# Reading the interface of a minibinder for a GIY-YIG nuclease family protein

The starting design is a 76-residue helical minibinder that lays its second helix across a GIY-YIG nuclease family protein from Planctomycetota. All structures and changes in binding described here come from computation, not experiment.

Target: MENSGIYFITCECFGAKFVKVGRSTDVASRRRELQCGCPFELVIEYVQPVDEEEAIMQERRYRAKLRSLLQRIQQADAWQLSASENLMPRWFPFVGEIEAHVLELKNEESPESSVATDQQAMLF

Starting binder: SLEEIKEEIRELLRNNYGDGSEEMIDLIDAQILSLDIRIGSQKNLPEPDPEEVEKIKEEEAEKLLEELKEFIKENQ

The predicted pose of the binder on its target:
């Protein structure tokens, strides 16, 4: 697993799972820092390797994407929405379209597994 | 009320993790947001009783508070 770039860290607590997006040049160290004040196990789900300069913008793009997916989940629960709620979370519920998006990114970053399978299928 | 239970959870985290509690407070806020979504996703009824929904949110938040207390005790 890559150790520098955009990280997706998950935490499962009390039957629910959440994901945090951030950037670090040493993701293993970043996870240990987060774990110091956290009673729940933190798992590095995925690290996208990007140059340090690109990482700032890419982190913002992923956070904005997760925020938009959260809004779609909340719109599905329309009679529970609060007009006064200002959603700027740093941890997102790891469910539905949010979960699917993160898992999709993981699958795209394993091209040798996908490519090898596709190449062998093509040869047969 | 739900807000009183939320503040009790925050104080519990501050008391047990001090300056390191900020990420965990963020995580607990996300957990409470997830309760709202989970309750809403069970909306097979067209017009739920708002008082009943609020009571359910409070009960679930109280369960979260008690589970957090037990988790902290077991992991000290």
């Amino acid at each position: 697993m890559e150790n520098s770039g955009i990280y997706f860290i998950t935490c499962e607590c009390f039957g629910a799972k959440f994901v945090k997006v951030g950037r670090s040049t040493d993701v293993a160290s970043r996870r240990r820092e987060l774990q110091c004040g956290c009673p729940f196990e933190l798992v590095i789900e995925y690290v996208q390797p990007v140059d340090e300069e690109e990482a700032i913008m890419q982190e913002r793009r992923y956070r904005a994407k997760l925020r938009s997916l959260l809004q779609r989940i909340q719109q599905a629960d329309a009679w529970q929405l609060s007009a006064s709620e200002n959603l700027m979370p740093r941890w997102f519920p790891f469910v539905g379209e949010i979960e699917a998006h993160v898992l999709e990114l993981k699958n795209e970053e394993s091209p040798e597994s996908s490519v090898a399978t596709d190449q062998q299928a093509m040869l047969f | 009320s739900l807000e009183e239970i939320k503040e009790e959870i925050r104080e519990l985290l501050r008391n047990n993790y001090g300056d390191g509690s900020e990420e965990m407070i963020d995580l607990i806020d996300a957990q409470i947001l997830s309760l709202d979504i989970r309750i809403g996703s069970q909306k097979n009824l067209p017009e739920p009783d708002p008082e009943e929904v609020e009571k359910i949110k409070e009960e679930e938040a109280e369960k979260l508070l008690e589970e957090l207390k037990e988790f902290i005790k077991e992991n000290q």

On binder helix 2, L27 and A30 sit against target F18 and W91, with E23 forming a salt bridge to target K20. The following loop reaches target W79, and helix 3 runs past target F14. Each trial is compared with the baseline, meaning the best design so far.

## Helix 2 and the neighboring helices

Trial 1 is E23L + A30F. Binder E23 pairs with target K20 and touches L34, while A30 faces target F18 and W91. Predicted affinity decreases, and no reliable binding pose emerges. Leucine cannot keep the salt bridge, and phenylalanine may be too large for the alanine's space.

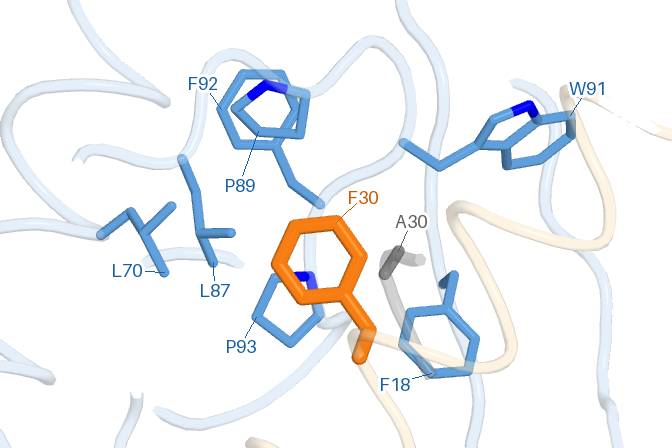
A30F near target F18, W91 and P93, with the old side chain gray, the new one orange and target residues blue. These views use one predicted model apiece and draw its polar contacts as dashes; the text goes by what most predictions agree on, which may be fewer bonds.

Trial 2, E23R + L64F + F71A, changes the same glutamate, plus L64 on target F14 and F71 on target F14, P39 and F40. It scores below the baseline, with an uncertain pose. Arginine could repel target K20, and alanine gives up a broad hydrophobic contact.

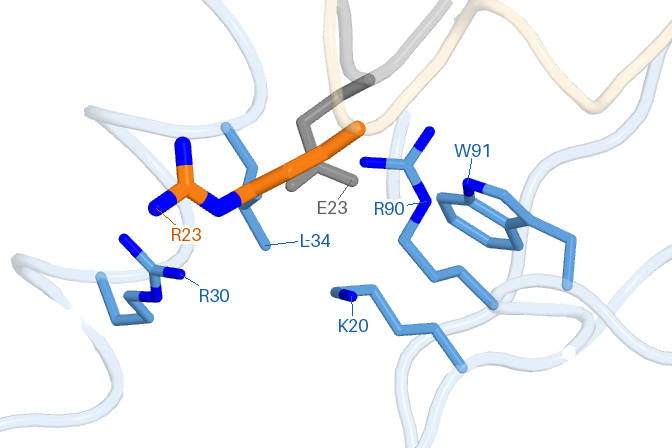
E23R with target K20, R30 and L34.

Trial 3 combines Y17D + F71S. Binder Y17 has no consistent target contact here, whereas F71 covers target F14, P39 and F40. The pair is computed to be unfavorable, and its placement is unreliable. A small polar serine probably suits that oily patch poorly, though the aspartate may also disturb helix 1.

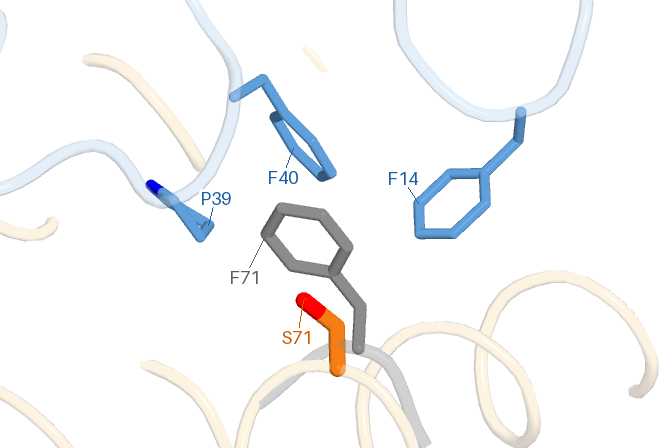
F71S with target F14, P39 and F40, the variant overlaid on the earlier pose.

Trial 4, I28V + A30E, alters an isoleucine with no stable target contact and the alanine against target F18 and W91. It is expected to reduce affinity, and gives no dependable pose. Burying a carboxylate between aromatic rings would be costly.

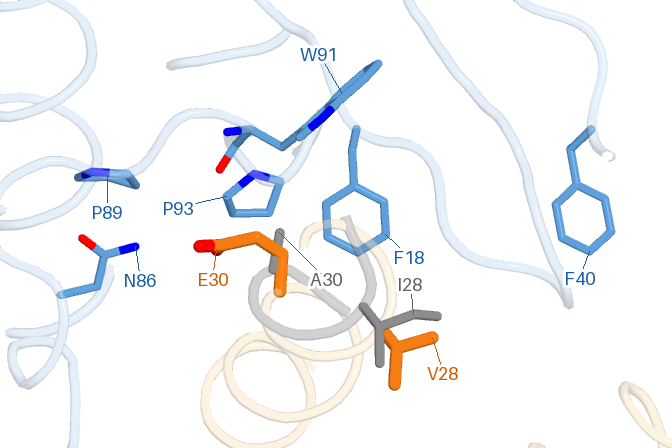
A30E and I28V with target F18, F40 and W91.

In trial 5, A30V + L45K, that alanine changes along with a loop leucine that grazes target W79. The variant scores below the baseline, again without a trustworthy pose. Valine is branched and less comfortable in a helix. All three replacements of A30 are larger, suggesting tight space, although each comes with another substitution.

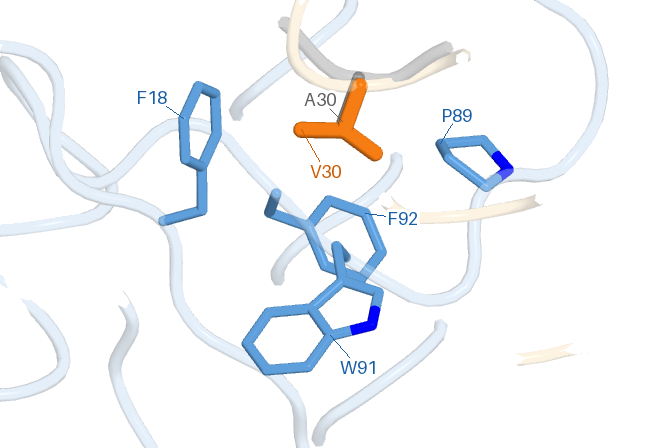
A30V beside target F18, P89 and W91.

## Around target W79

Trial 6 is I39L + K43H. Binder I39 only brushes target W79, while K43 lies against target D77 and W79 and hydrogen-bonds to the A76 backbone. Predicted affinity increases, and both substitutions enter the baseline.

L39 now rests on target W79, while H43 makes no lasting contact. Binder E47 gains hydrogen bonds to the backbone of target Q80 and L81. Leucine's shape may fit the tryptophan better, or the loop may settle more favorably without the lysine.

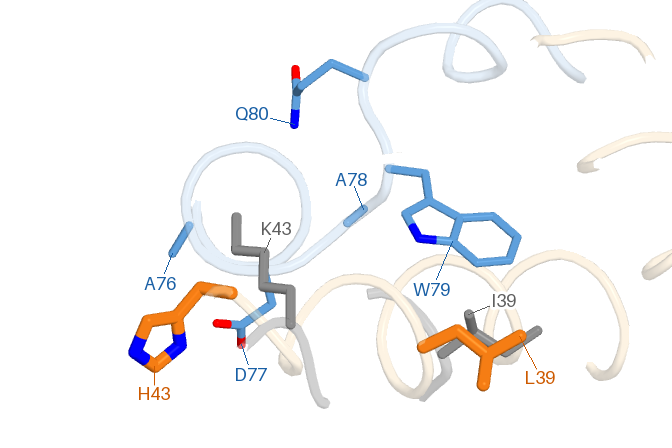
K43H and I39L with target A76, D77, W79 and Q80.

## Along helix 2 and its flanks

Trial 7 pairs M24Y + D36P. In this baseline, M24 touches target P39 and D36 hydrogen-bonds to target S82. Predicted affinity decreases sharply, and the pose is uncertain. Proline cannot make that side-chain bond and may distort helix 2, while tyrosine is less adaptable than methionine.

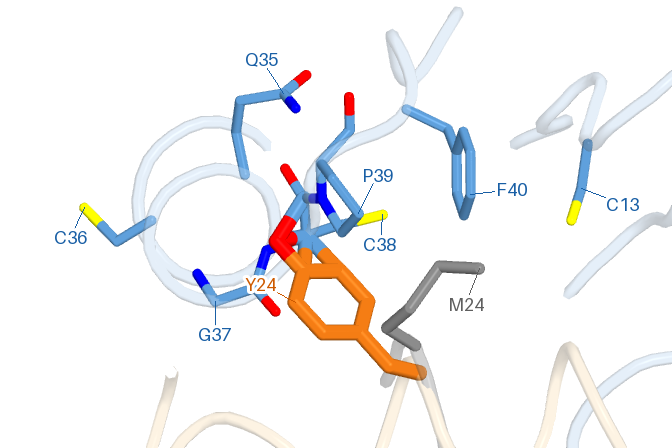
M24Y near target G37, C38, P39 and F40.

Trial 8, M24Y + Q31Y, changes that methionine and a glutamine that touches target F18 and hydrogen-bonds to the C13 backbone. It is computed to be unfavorable. Y24 reaches target C38, P39 and F40, and Y31 lies on target A16 and F18. However, the glutamine's hydrogen bond disappears, as do those of binder E47. The added aromatic contact apparently does not compensate.

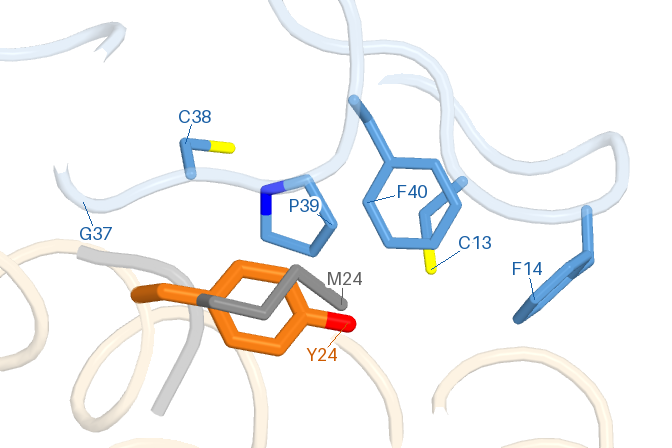
M24Y with target C38, P39 and F40.

Trial 9 is K57M + E67F, on helix 3. K57 forms a salt bridge with target E85, and E67 leans on target F14. The variant scores far below the baseline.

M57 loses contact, F67 spreads over target F14, P39 and F40, and the binder shifts. Despite a new salt bridge from binder E22 to target R90, Y17 leaves target P39 and L39 leaves target W79. The lost charge pair or the new ring could be displacing the interface.

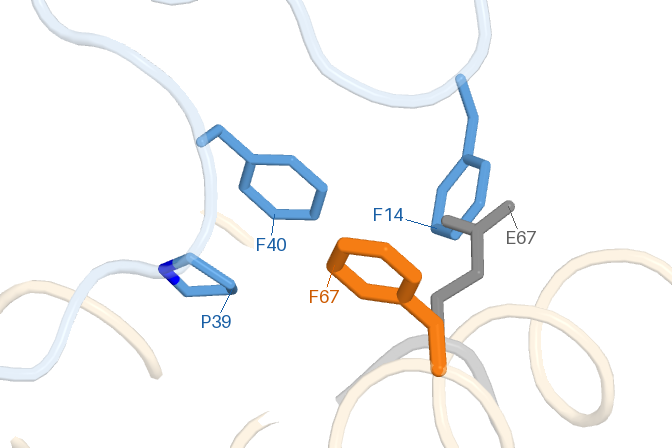
E67F with target F14, P39 and F40, the old binder overlaid on the new pose.

Trial 10 makes L27I + L39A. L27 nestles among target C11, C13, F18 and W91, and L39 sits on target W79. This is expected to reduce affinity. I27 keeps only target C11 and W91, A39 no longer reaches, and binder S41 loses its backbone hydrogen bond with target D77. Leucine's reach seems useful at both sites.

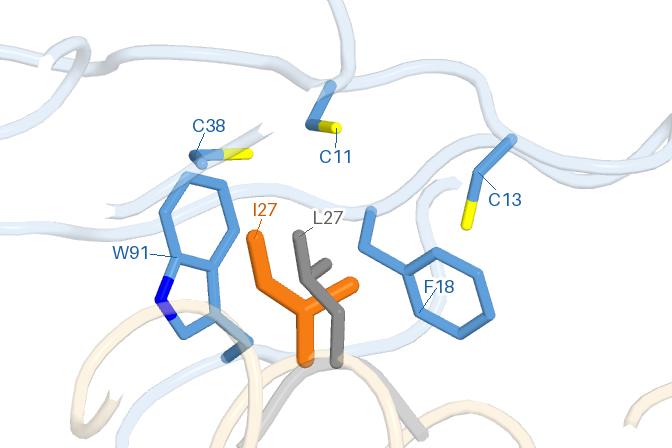
L27I among target C11, C13, F18 and W91.

## The loops and helix 3

Trial 11, S21A + P48Y, replaces a serine skimming target G37 and a proline resting on target W79. Predicted affinity decreases. A21 has no persistent contact. Y48 still meets the tryptophan, and binder L45 joins it, but E47 leaves target Q80 and Y17 leaves target P39. Proline's rigidity may help organize the loop.

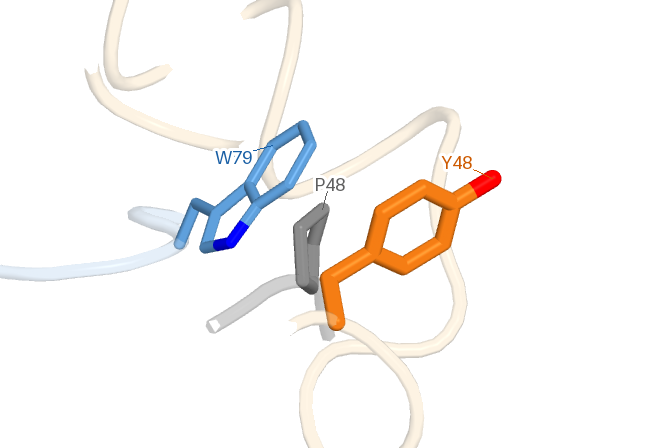
P48Y beside target W79, the old binder overlaid on the new pose.

Trial 12 is Y17V + Q31Y. Y17 now contacts target P39, and Q31 meets target F18 and the C13 backbone. The pair is computed to be strongly unfavorable, with no credible pose. Since Q31Y is compatible with a pose in trial 8, losing the Y17 ring may contribute, but the combination could also be responsible.

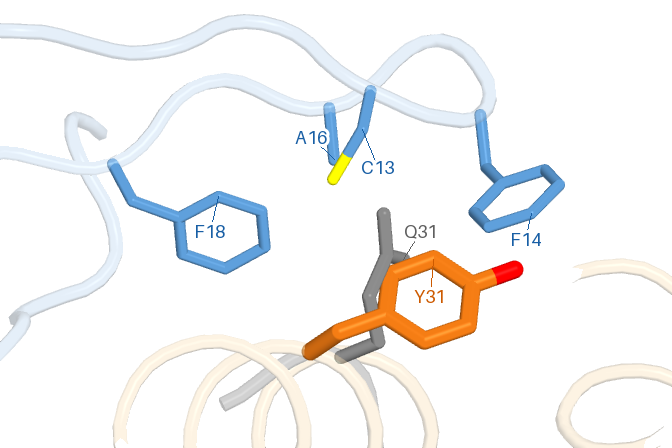
Q31Y with target C13, A16 and F18.

Trial 13 combines E47M + V53I + L68Y. E47 touches target W79, Q80 and L81, hydrogen-bonding to the backbone of the last two. V53 contacts target W79, and L68 contacts target F14. The variant scores above the baseline and replaces it.

M47 disengages, but I53 extends to target L81 and Y68 to target F40. Binder E23 gains a salt bridge with target R30, and F71 gains contact with target F14. Fuller hydrophobic packing plausibly outweighs the lost hydrogen bonds, which include those from binder E23 and Q31.

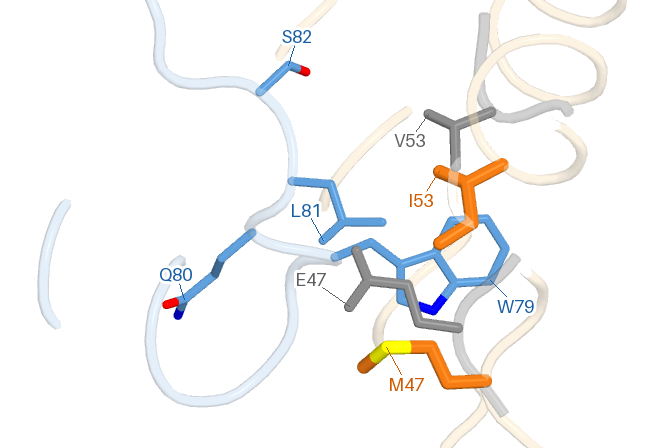
E47M and V53I with target W79, Q80 and L81.

## The target's P39 loop and W91 surface

Trial 14 is M24Y + Y68L. M24 lies along target G37, C38 and P39, and Y68 spans target F14 and F40. It is expected to reduce affinity greatly. Y24 loses target P39, while L68 touches target P39 and F40 but not F14. Binder F71 also leaves target F14, and I56 leaves target W79. Helix 3 may be less well seated, though either substitution could cause that.

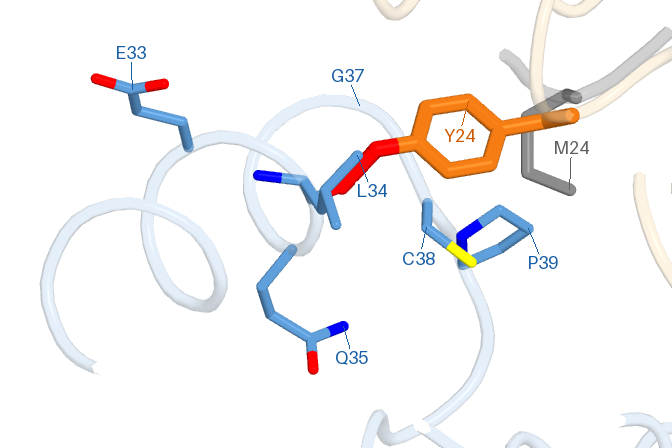
M24Y near target G37, C38 and P39.

Trial 15, M24V + L27A, changes the same methionine and the leucine among target C11, C13, F18 and W91. Predicted affinity decreases steeply. V24 contacts target C38 and F40, and A27 retains only target W91. Shortening both side chains probably leaves the hydrophobic center underfilled.

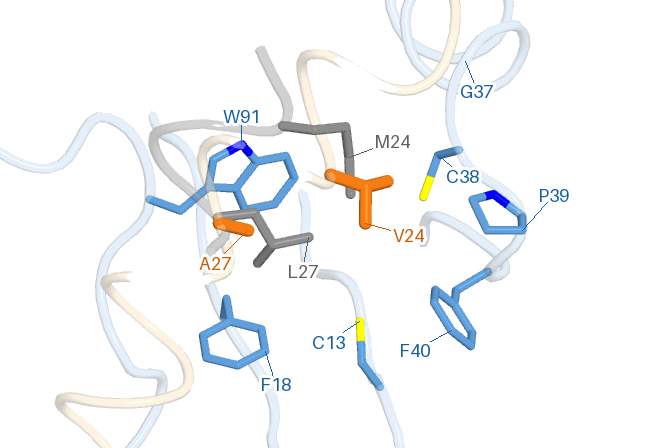
L27A and M24V with target C13, F18, C38, F40 and W91.

Trial 16 is L33Y + M47E. L33 lightly touches target L70, Q74, S84 and P93, and M47 has no sustained contact. The pair is expected to enhance affinity and becomes the baseline.

Y33 packs against target L70, P89 and P93 and hydrogen-bonds to the W91 backbone. The restored E47 again touches target W79 and bonds to the Q80 backbone, and binder D36 regains target S82. Tyrosine seems suited to a nonpolar recess with an available backbone partner, but the glutamate may share the credit.

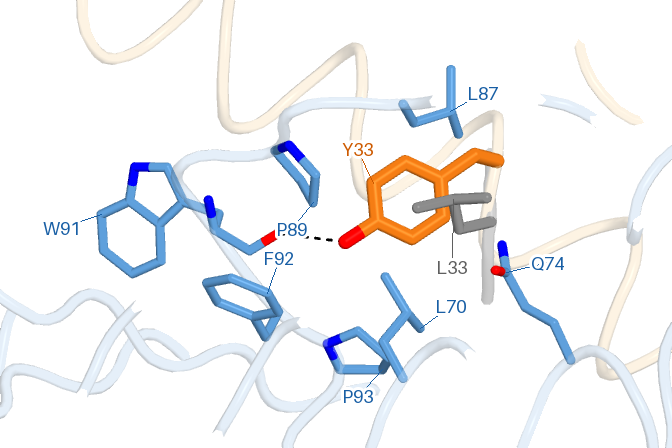
L33Y with target L70, P89, W91 and P93.

Trial 17 makes D36P + E67A. D36 hydrogen-bonds to target S82, and E67 touches target F14. The variant scores below the baseline. A67 keeps its contact, while P36 merely skims target W79. Nearby, binder Y33 loses target P93, L39 loses target W79, and S41 loses its bond with target D77. That pattern fits a proline disturbing helix 2.

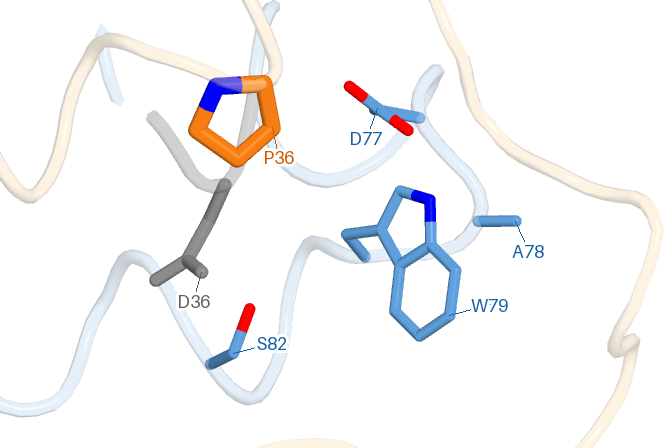
D36P near target D77, W79 and S82.

## What this target wants

The best design is the one from trial 16, carrying L33Y + I39L + K43H + V53I + L68Y, with E47 back as it began. It scores far above the start, and its predicted interface is confident.

Final binder: SLEEIKEEIRELLRNNYGDGSEEMIDLIDAQIYSLDIRLGSQHNLPEPDPEEIEKIKEEEAEKLLEEYKEFIKENQ

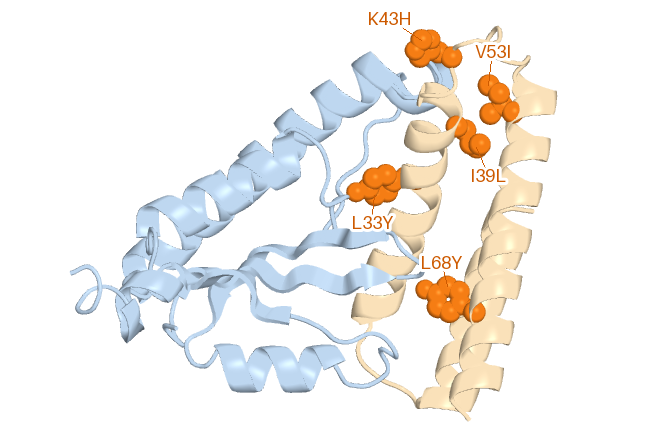
The final complex, with the target pale blue, the binder pale orange and side chains that differ from the start as orange spheres.

Because every trial combines substitutions, individual preferences remain inferences. On binder helix 2, the predictions favor a flexible methionine at 24 along target C38 and P39, leucine at 27 and a small alanine at 30 against target F18 and W91, and tyrosine at 33 reaching the target W91 backbone.

Elsewhere they favor hydrophobic cover for target W79 from binder L39, P48 and I53, and aromatic rings at binder 17, 68 and 71 around target F14, P39 and F40. The favored polar contacts are binder E23 with target K20 and R30, D36 with target S82, and E47 with the target Q80 backbone, though that last one can be traded away.

The predictions argue against enlarging binder position 30, shrinking 27 or 71, removing the negative charge at 23, or putting proline within helix 2. Extra rings at binder 24, 31, 48 or 67 appear only in variants with lower predicted affinity, even where they touch more of the target.